# Mutating a minibinder against a bacterial IS3 family transposase

Target, an IS3 family transposase: MPSYSEERKASVLKKMLPPHNQSVAEVSREEGISDATLYNWRTQAKQQGSPVPGSGKTSDQWSAEAKLAVVIETAALNESELSQYCREKGLYPEQVKEWKAACIQGQLLEVERRQQDREQARKDKKRIKALERERHRKEKALAETAAT

Starting binder: SEERRRKLLQEIYIVAQQLRRQLGPDRAVRLIKRYVRSREELEELRRRAEREGEDTTVYDIALEEFDQ

Predicted starting complex, target first:
């Protein structure tokens, strides 16, 4: 099992990160490095807080439920354990602390609730316009009938 | 450890109550079922809700479903 220099490893990892975003399979074929090795390197990069290509999301784009799961999972960790957890998940300890405080004040869920409220308001406006159009059609029909 | 477990249960309670208030009981029940390990822990969460005068529905649902 060959050992690789940190410089070689960083160069190969760069291909799997933005903006290149090459798949593990593509990099494995090009570089002659096993898929298992490349997956291990991506895991190590996550421990250093680097974004991982192919996830499609940063930690800030996670759902409120996913953020709250992190809050629970870190509840009993000391600073060293929290730092390790955050490196493994691609997080910063300050993010976790902010999410915990926001949860207590209901702030984390507020963003999702506001989005639901805005979508409902848009649906309501469309419905109101449809009802107004229906009312106008009926008023016009009644006026035409009365003219007979 | 028991100390760590107690801290985790406190956080589970806080998160579950926020989920219930903001998004409804179903999400809170799913969270509780994922992280609670025993009926005794779940009963402790329910007792806390009673002490604080909070809604216990989430914990009642979870207790009913615990062995399923």
């Amino acid at each position: 099992m060959p050992s690789y220099s940190e410089e070689r490893k960083a160069s190969v990892l760069k291909k799997m990160l933005p903006p290149h975003n090459q798949s593990v399979a593509e990099v494995s074929r090009e570089e002659g490095i096993s898929d298992a090795t490349l997956y291990n390197w991506r895991t190590q990069a996550k421990q250093q807080g680097s974004p991982v290509p192919g996830s499609g999301k940063t930690s800030d784009q996670w759902s409120a439920e996913a953020k709250l799961a992190v809050v629970i999972e870190t509840a009993a960790l000391n600073e060293s354990e929290l730092s390790q957890y955050c490196r493994e998940k691609g997080l910063y300890p300050e993010q976790v602390k902010e999410w915990k405080a926001a949860c207590i004040q209901g702030q984390l869920l507020e963003v999702e609730r506001r989005q639901q409220d805005r979508e409902q308001a848009r649906k309501d406006k469309k419905r109101i316009k449809a009802l107004e159009r229906e009312r106008h059609r009926k008023e016009k029909a009644l006026a035409e009938t009365a003219a007979t | 450890s028991e100390e760590r477990r107690r801290k985790l249960l406190q956080e589970i309670y806080i998160v579950a109550q926020q989920l219930r208030r903001q998004l409804g009981p179903d999400r809170a029940v799913r969270l509780i079922k994922r992280y609670v390990r025993s009926r005794e822990e779940l009963e402790e969460l329910r007792r806390r809700a009673e002490r604080e005068g909070e809604d216990t529905t989430v914990y009642d649902i979870a207790l009913e479903e615990f062995d399923q």

All structures and effects described here are predictions, and none rests on a binding measurement.

## Trial 1: Q18M+L23H

The first trial replaced Gln18 and Leu23 in the binder's first helix. The starting design could not be placed reliably on the target, so neither residue had known partners. The predicted effect was negative. The variant's placement was just as uncertain, leaving no contacts to explain the result, and the starting sequence remained the working design.

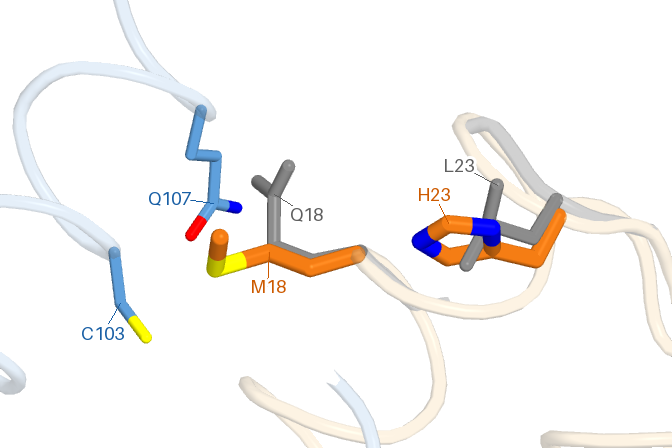
Q18M+L23H near target Cys103 and Gln107, with the old binder laid onto the new pose; old side chains are gray, new ones orange and target residues blue. Each close-up shows one of several predicted models, with close polar atoms joined by dashes; some don't hold up in repeat predictions, and the text doesn't count them.

## Trial 2: E54M+F66W

Binder Glu54, in a loop, and Phe66, in helix 4, likewise had no assignable contacts. With both replaced, computed binding went up, and the variant became the working design. A credible complex emerged in which Met54 lay against target Glu110, while Trp66 made no lasting contact. Removing a negative charge beside a target glutamate may have relieved repulsion, although an indirect contribution from Trp66 could not be excluded.

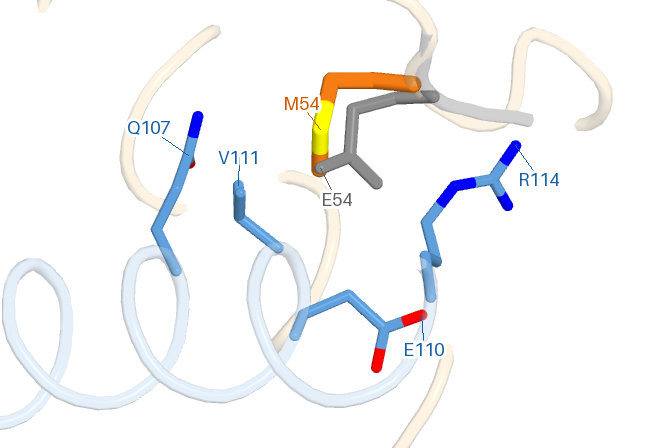
E54M with target Gln107, Glu110, Val111 and Arg114, the old binder laid onto the new pose.

## Trial 3: I14L+V15A

In helix 1, binder Ile14 touched target Cys103 and Ile104, and Val15 touched target Leu68, Val71, Ile72 and Cys103. The double mutant outperformed the working design in silico and replaced it.

The binder shifted, bringing Leu14 against target Gln107 and Ala15 against target Leu68 and Ile72. Binder Arg20 and Arg34 formed salt bridges with target Glu110 and Glu73, respectively, and binder Arg21 reached target Gly106. Binder Lys7 and Leu23 lost their contacts with target Ala76 and Glu65. Removing two β-branched side chains, one in favor of a small alanine, may have let the helix settle where its arginines could pair.

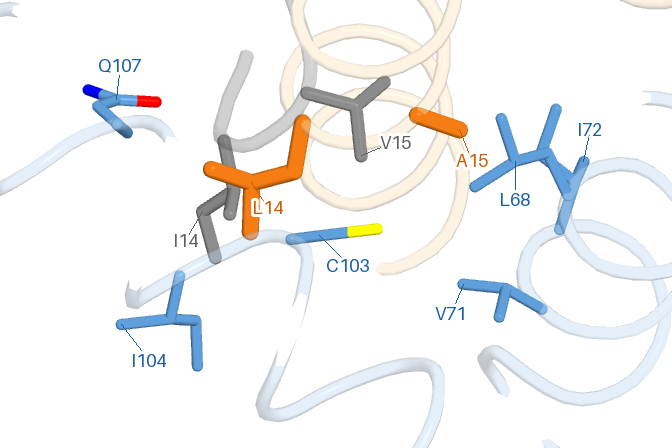
I14L+V15A with target Leu68, Val71, Ile72, Cys103, Ile104 and Gln107.

## Trial 4: L19I+E52I

Binder Leu19 rested on target Glu65 and Leu68, while Glu52, in helix 3, hydrogen-bonded to target Gln107. Predicted binding was sharply reduced, and both mutations were discarded. The binder no longer had a dependable position. Isoleucine cannot make the glutamate's hydrogen bond and branches closer to the backbone than leucine, so either change could have been responsible.

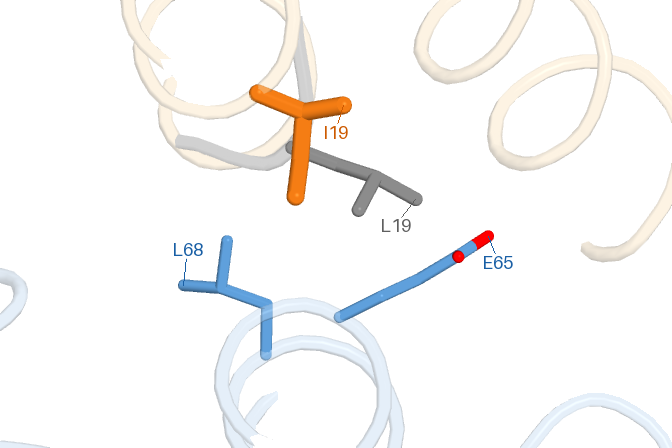
L19I beside target Glu65 and Leu68.

## Trial 5: L14I+L23F

This trial restored isoleucine at binder position 14, where leucine touched target Gln107, and enlarged Leu23, which grazed target Ala64. Computed binding fell steeply, so the working design stood.

Ile14 contacted target Cys103 and Gln107, and Phe23 met target Ala64. Despite some further new contacts, binder Arg20 lost its salt bridge to target Glu110, and binder Gln18 and Arg21 left target Cys103 and Gly106. The added packing apparently came at the expense of how helix 1 was seated.

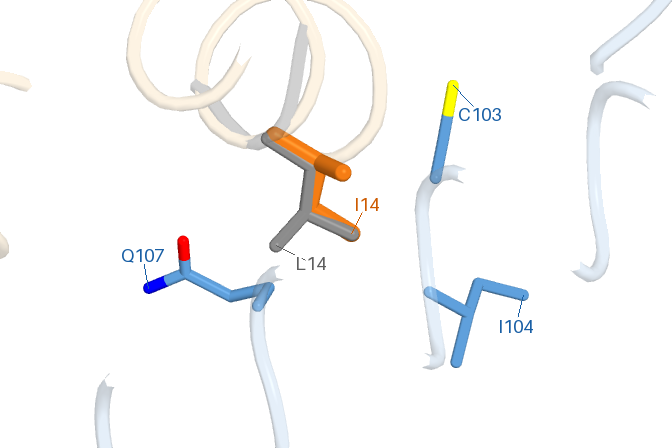
L14I with target Cys103, Ile104 and Gln107, the old binder laid onto the new pose.

## Trial 6: E11L+D55R

Binder Glu11 lay against target Ala75, and the loop residue Asp55 brushed target Glu110 and Arg114. The pair was expected to hurt binding and was not kept. Leu11 retained target Ala75 and added Lys100, but Arg55 found no stable partner. Binder Arg21, Leu31 and Met54 each lost a contact. Placing a positive charge near target Arg114 may have disturbed the loop.

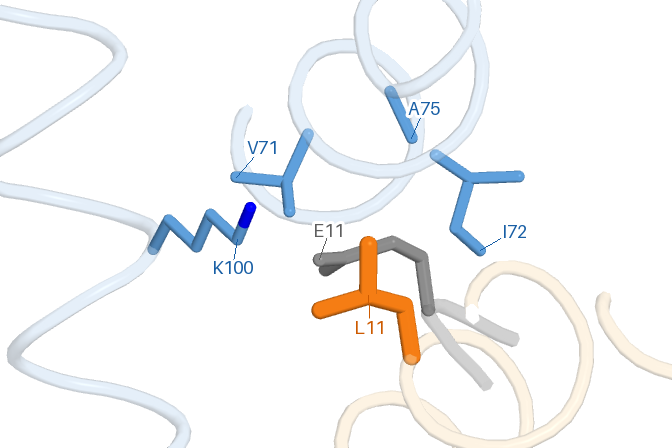
E11L with target Val71, Ile72, Ala75 and Lys100.

## Trial 7: R21L+R27I

Two binder arginines became hydrophobic residues. Arg21 had touched target Gly106 and formed a salt bridge with Glu110; Arg27, in helix 2, had paired with target Glu65. The predicted effect was strongly negative, and both arginines stayed. No trustworthy complex remained, plausibly because charge pairs at opposite ends of the site had been removed together.

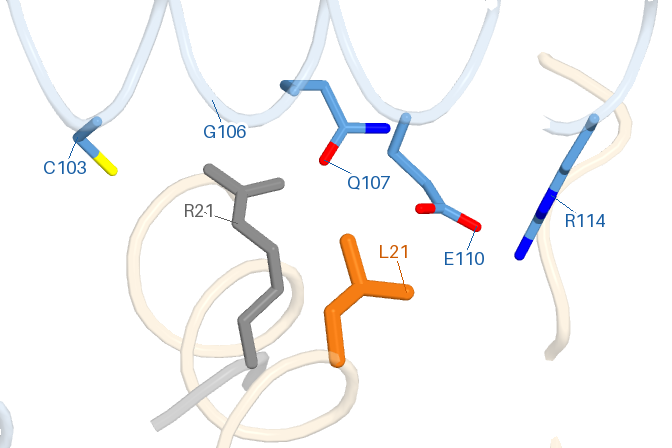
R21L near target Cys103, Gly106, Gln107 and Glu110.

## Trial 8: Q18Y+Y35F

Binder Gln18 sat against target Leu68 and Cys103. Tyr35, in helix 2, covered target Ala69, Ile72 and Glu73 and hydrogen-bonded to that glutamate. The variant underperformed badly in silico and was dropped. Its position on the target became uncertain. Phenylalanine lacks the hydroxyl for the hydrogen bond, and a ring at position 18 may have crowded the interface; the trial could not separate these effects.

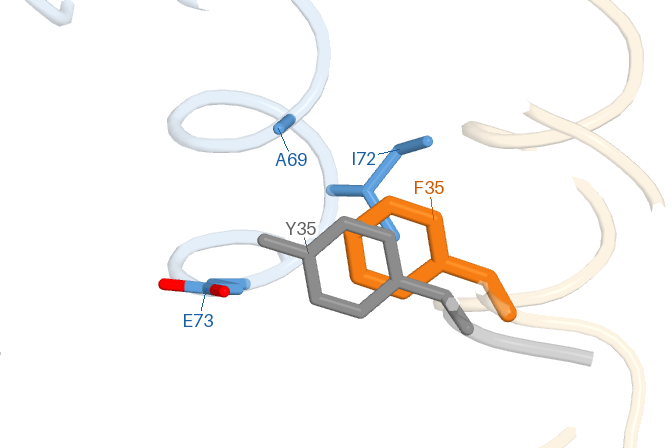
Y35F with target Ala69, Ile72 and Glu73.

## Trial 9: L23E+M54L

Binder Leu23 was only just within reach of target Ala64, whereas Met54 lay across target Gln107, Glu110 and Val111. Predicted binding improved, and both mutations entered the working design. Glu23 made fuller contact with target Ala64, and Leu54 kept the methionine's partners. Such modest differences did not clearly explain the gain, though glutamate may suit a partly exposed edge better than leucine.

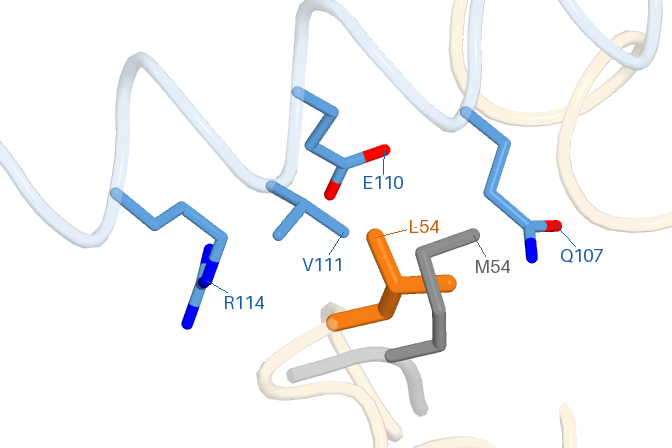
M54L with target Gln107, Glu110, Val111 and Arg114.

## Trial 10: I12W+R30Y

Aromatic residues replaced binder Ile12, which touched target Ile72, and Arg30, which formed a salt bridge with target Glu65. Computed binding dropped heavily, and neither mutation was retained. The model could no longer place the binder with confidence. Tryptophan may have been too bulky for the space beside target Ile72, although the charge at position 30 was lost as well.

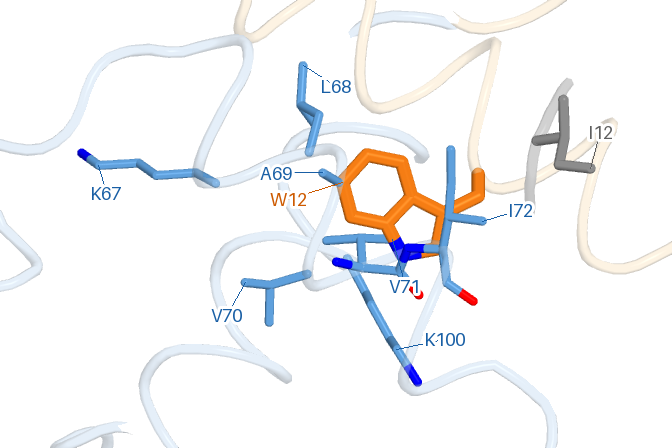
I12W near target Leu68, Val71 and Ile72, the variant laid onto the earlier design's pose.

## Trial 11: Q18R+L54M

Binder Gln18, against target Leu68 and Cys103, became arginine, and Leu54, against target Gln107, Glu110 and Val111, returned to methionine. The combination was expected to hurt binding greatly and was set aside.

Arg18 kept its predecessor's partners and hydrogen-bonded to the backbone of target Ala102, while Met54 exchanged target Gln107 for Arg114. However, binder Arg20 and Arg21 both lost their salt bridges to target Glu110. Since methionine had served in earlier working designs, the long, charged Arg18 was the likelier cause.

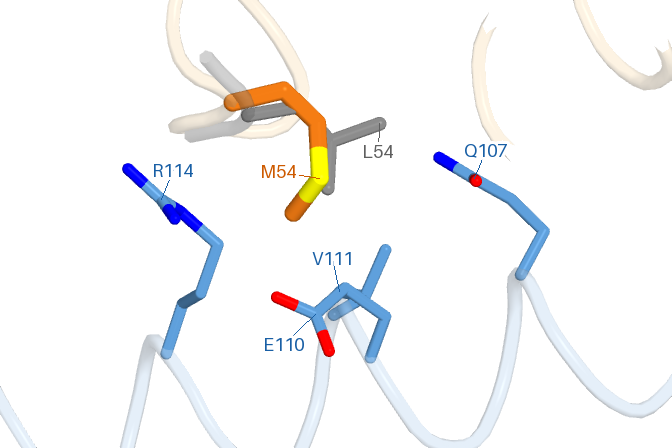
L54M with target Gln107, Glu110, Val111 and Arg114, the old binder laid onto the new pose.

## Trial 12: E11I+R30M

The next mutations removed the charges of binder Glu11, next to target Ala75, and Arg30, paired with target Glu65. Predicted binding was essentially unchanged, and the working design was kept. Ile11 spread over target Val71, Ile72 and Ala75, while Met30 only skimmed target Glu65. Either the extra packing offset the lost salt bridge or neither mattered much.

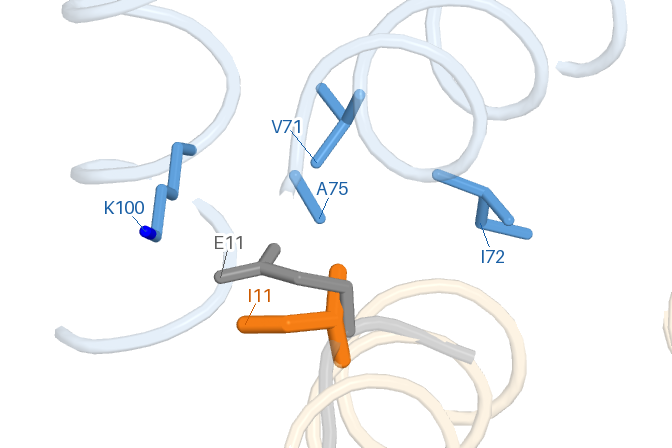
E11I with target Val71, Ile72, Ala75 and Lys100.

## Trial 13: R21D+L54I

Binder Arg21 touched target Gly106, paired with Glu110 and hydrogen-bonded to the backbone of Cys103. Binder Leu54 covered target Gln107, Glu110 and Val111. Replacing them had a large negative predicted effect, so both were left in place.

Asp21 held no steady contact, and Ile54 merely grazed target Arg114. Gains near the binder's N-terminus, including a salt bridge from its Arg4 to target Glu81, did not compensate. Aspartate is short and would be repelled by target Glu110. Together with trial 7, this suggested that Arg21 mattered, though it was never changed alone.

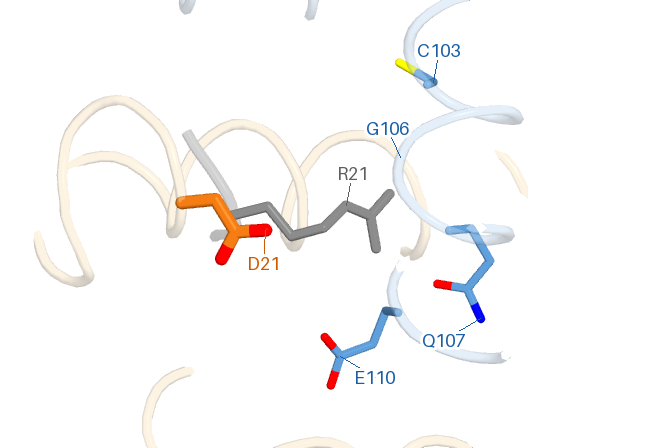
R21D with target Cys103, Gly106, Gln107 and Glu110.

## Trial 14: L8V+L54M

Binder Leu8, in helix 1, touched target Ile72 and was shortened to valine. Leu54, still on target Gln107, Glu110 and Val111, again became methionine. Computed binding rose, making this the working design.

Val8 lightly touched target Ile72, Ala75 and Ala76, and Met54 met target Glu110, Val111 and Arg114. Binder Glu11 also reached target Val71, perhaps because the smaller residue at position 8 let the helix approach more closely. The same L54M mutation had appeared in trial 11, strengthening the suspicion that Q18R caused that loss.

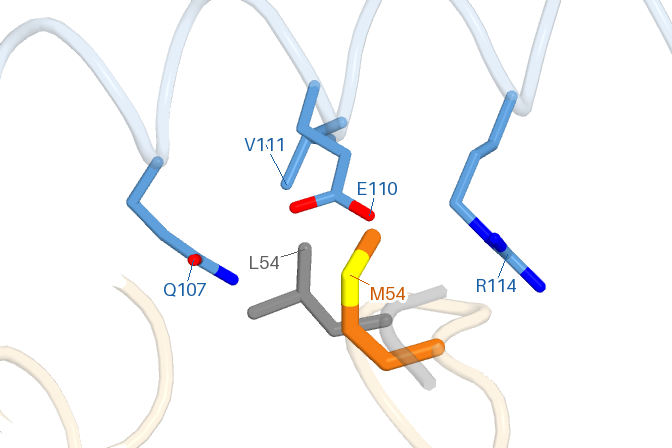
L54M with target Gln107, Glu110, Val111 and Arg114.

## Trial 15: I12R+Q17E

Charges were introduced at binder Ile12, against target Ile72, and Gln17, against target Gln107. The variant fell far short of the working design in silico and was rejected. It had no reliable binding mode. As with tryptophan in trial 10, a larger residue at position 12 may not have fitted, and Glu17 also brought negative charge toward the region of target Glu110.

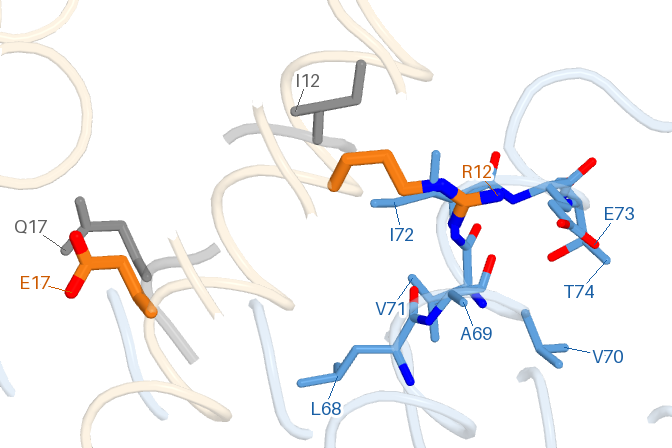
I12R+Q17E with target Leu68, Val71, Ile72 and Glu73, the variant laid onto the earlier design's pose.

## Trial 16: V8T+R30S

Small polar residues replaced binder Val8, in light contact with target Ile72, Ala75 and Ala76, and Arg30, paired with target Glu65. The predicted effect was about neutral, and the mutations were not adopted.

Thr8, similar in shape to valine, kept the same light contacts, while Ser30 had no steady partner. Binder Arg4 paired with target Glu81, and binder Lys7 reached target Ala76. As in trial 12, the Arg30 salt bridge seemed dispensable, at least when other contacts were gained.

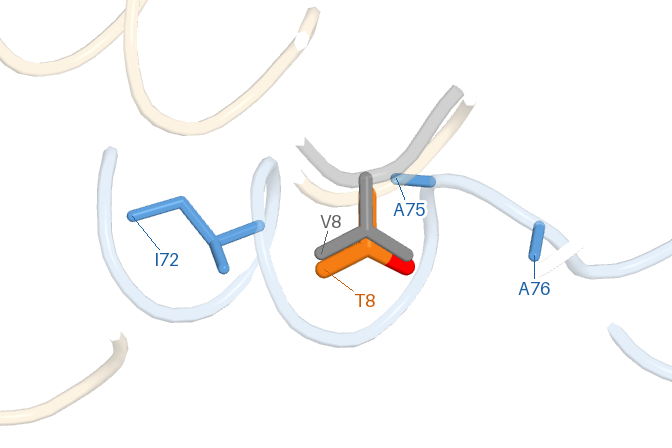
V8T with target Ile72, Ala75 and Ala76.

## The final design

The best design came from trial 14: SEERRRKVLQEIYLAAQQLRRQEGPDRAVRLIKRYVRSREELEELRRRAEREGMDTTVYDIALEEWDQ

It carried L8V, I14L, V15A, L23E, E54M and F66W. Its predicted binding was far better than that of the starting sequence, and its interface was modelled with confidence.

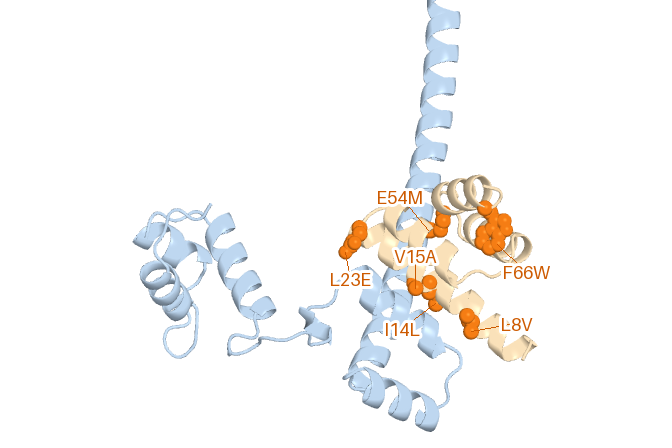
The final complex, with the target pale blue, the binder pale orange and side chains that differ from the start shown as orange spheres.

## What the target wants from a binder

Because mutations came in pairs, preferences at single positions remain inferences. The predictions favored compact, well-fitted side chains over the target's hydrophobic patch of Leu68, Val71 and Ile72: binder Ile12, Ala15 and Leu19, with a small residue at position 8. Nearby, they favored binder Gln18 against target Cys103 and Leu14 against target Gln107.

Around this core, the favored designs matched the target's glutamates with arginines. Binder Arg20 and Arg21 paired with target Glu110, Arg27 with target Glu65, and Arg34 with target Glu73. Binder Tyr35 and Glu52 supplied hydrogen bonds to target Glu73 and Gln107, and methionine or leucine at position 54 covered target Glu110 and Val111. Binder positions 11 and 30 appeared more tolerant.

The predictions argued against larger residues at binder positions 12 and 18, against removing Arg21 or those hydrogen bonds, and against treating isoleucine as interchangeable with leucine at positions 14, 19 and 54. New contacts did not make up for losing the salt bridges to target Glu110.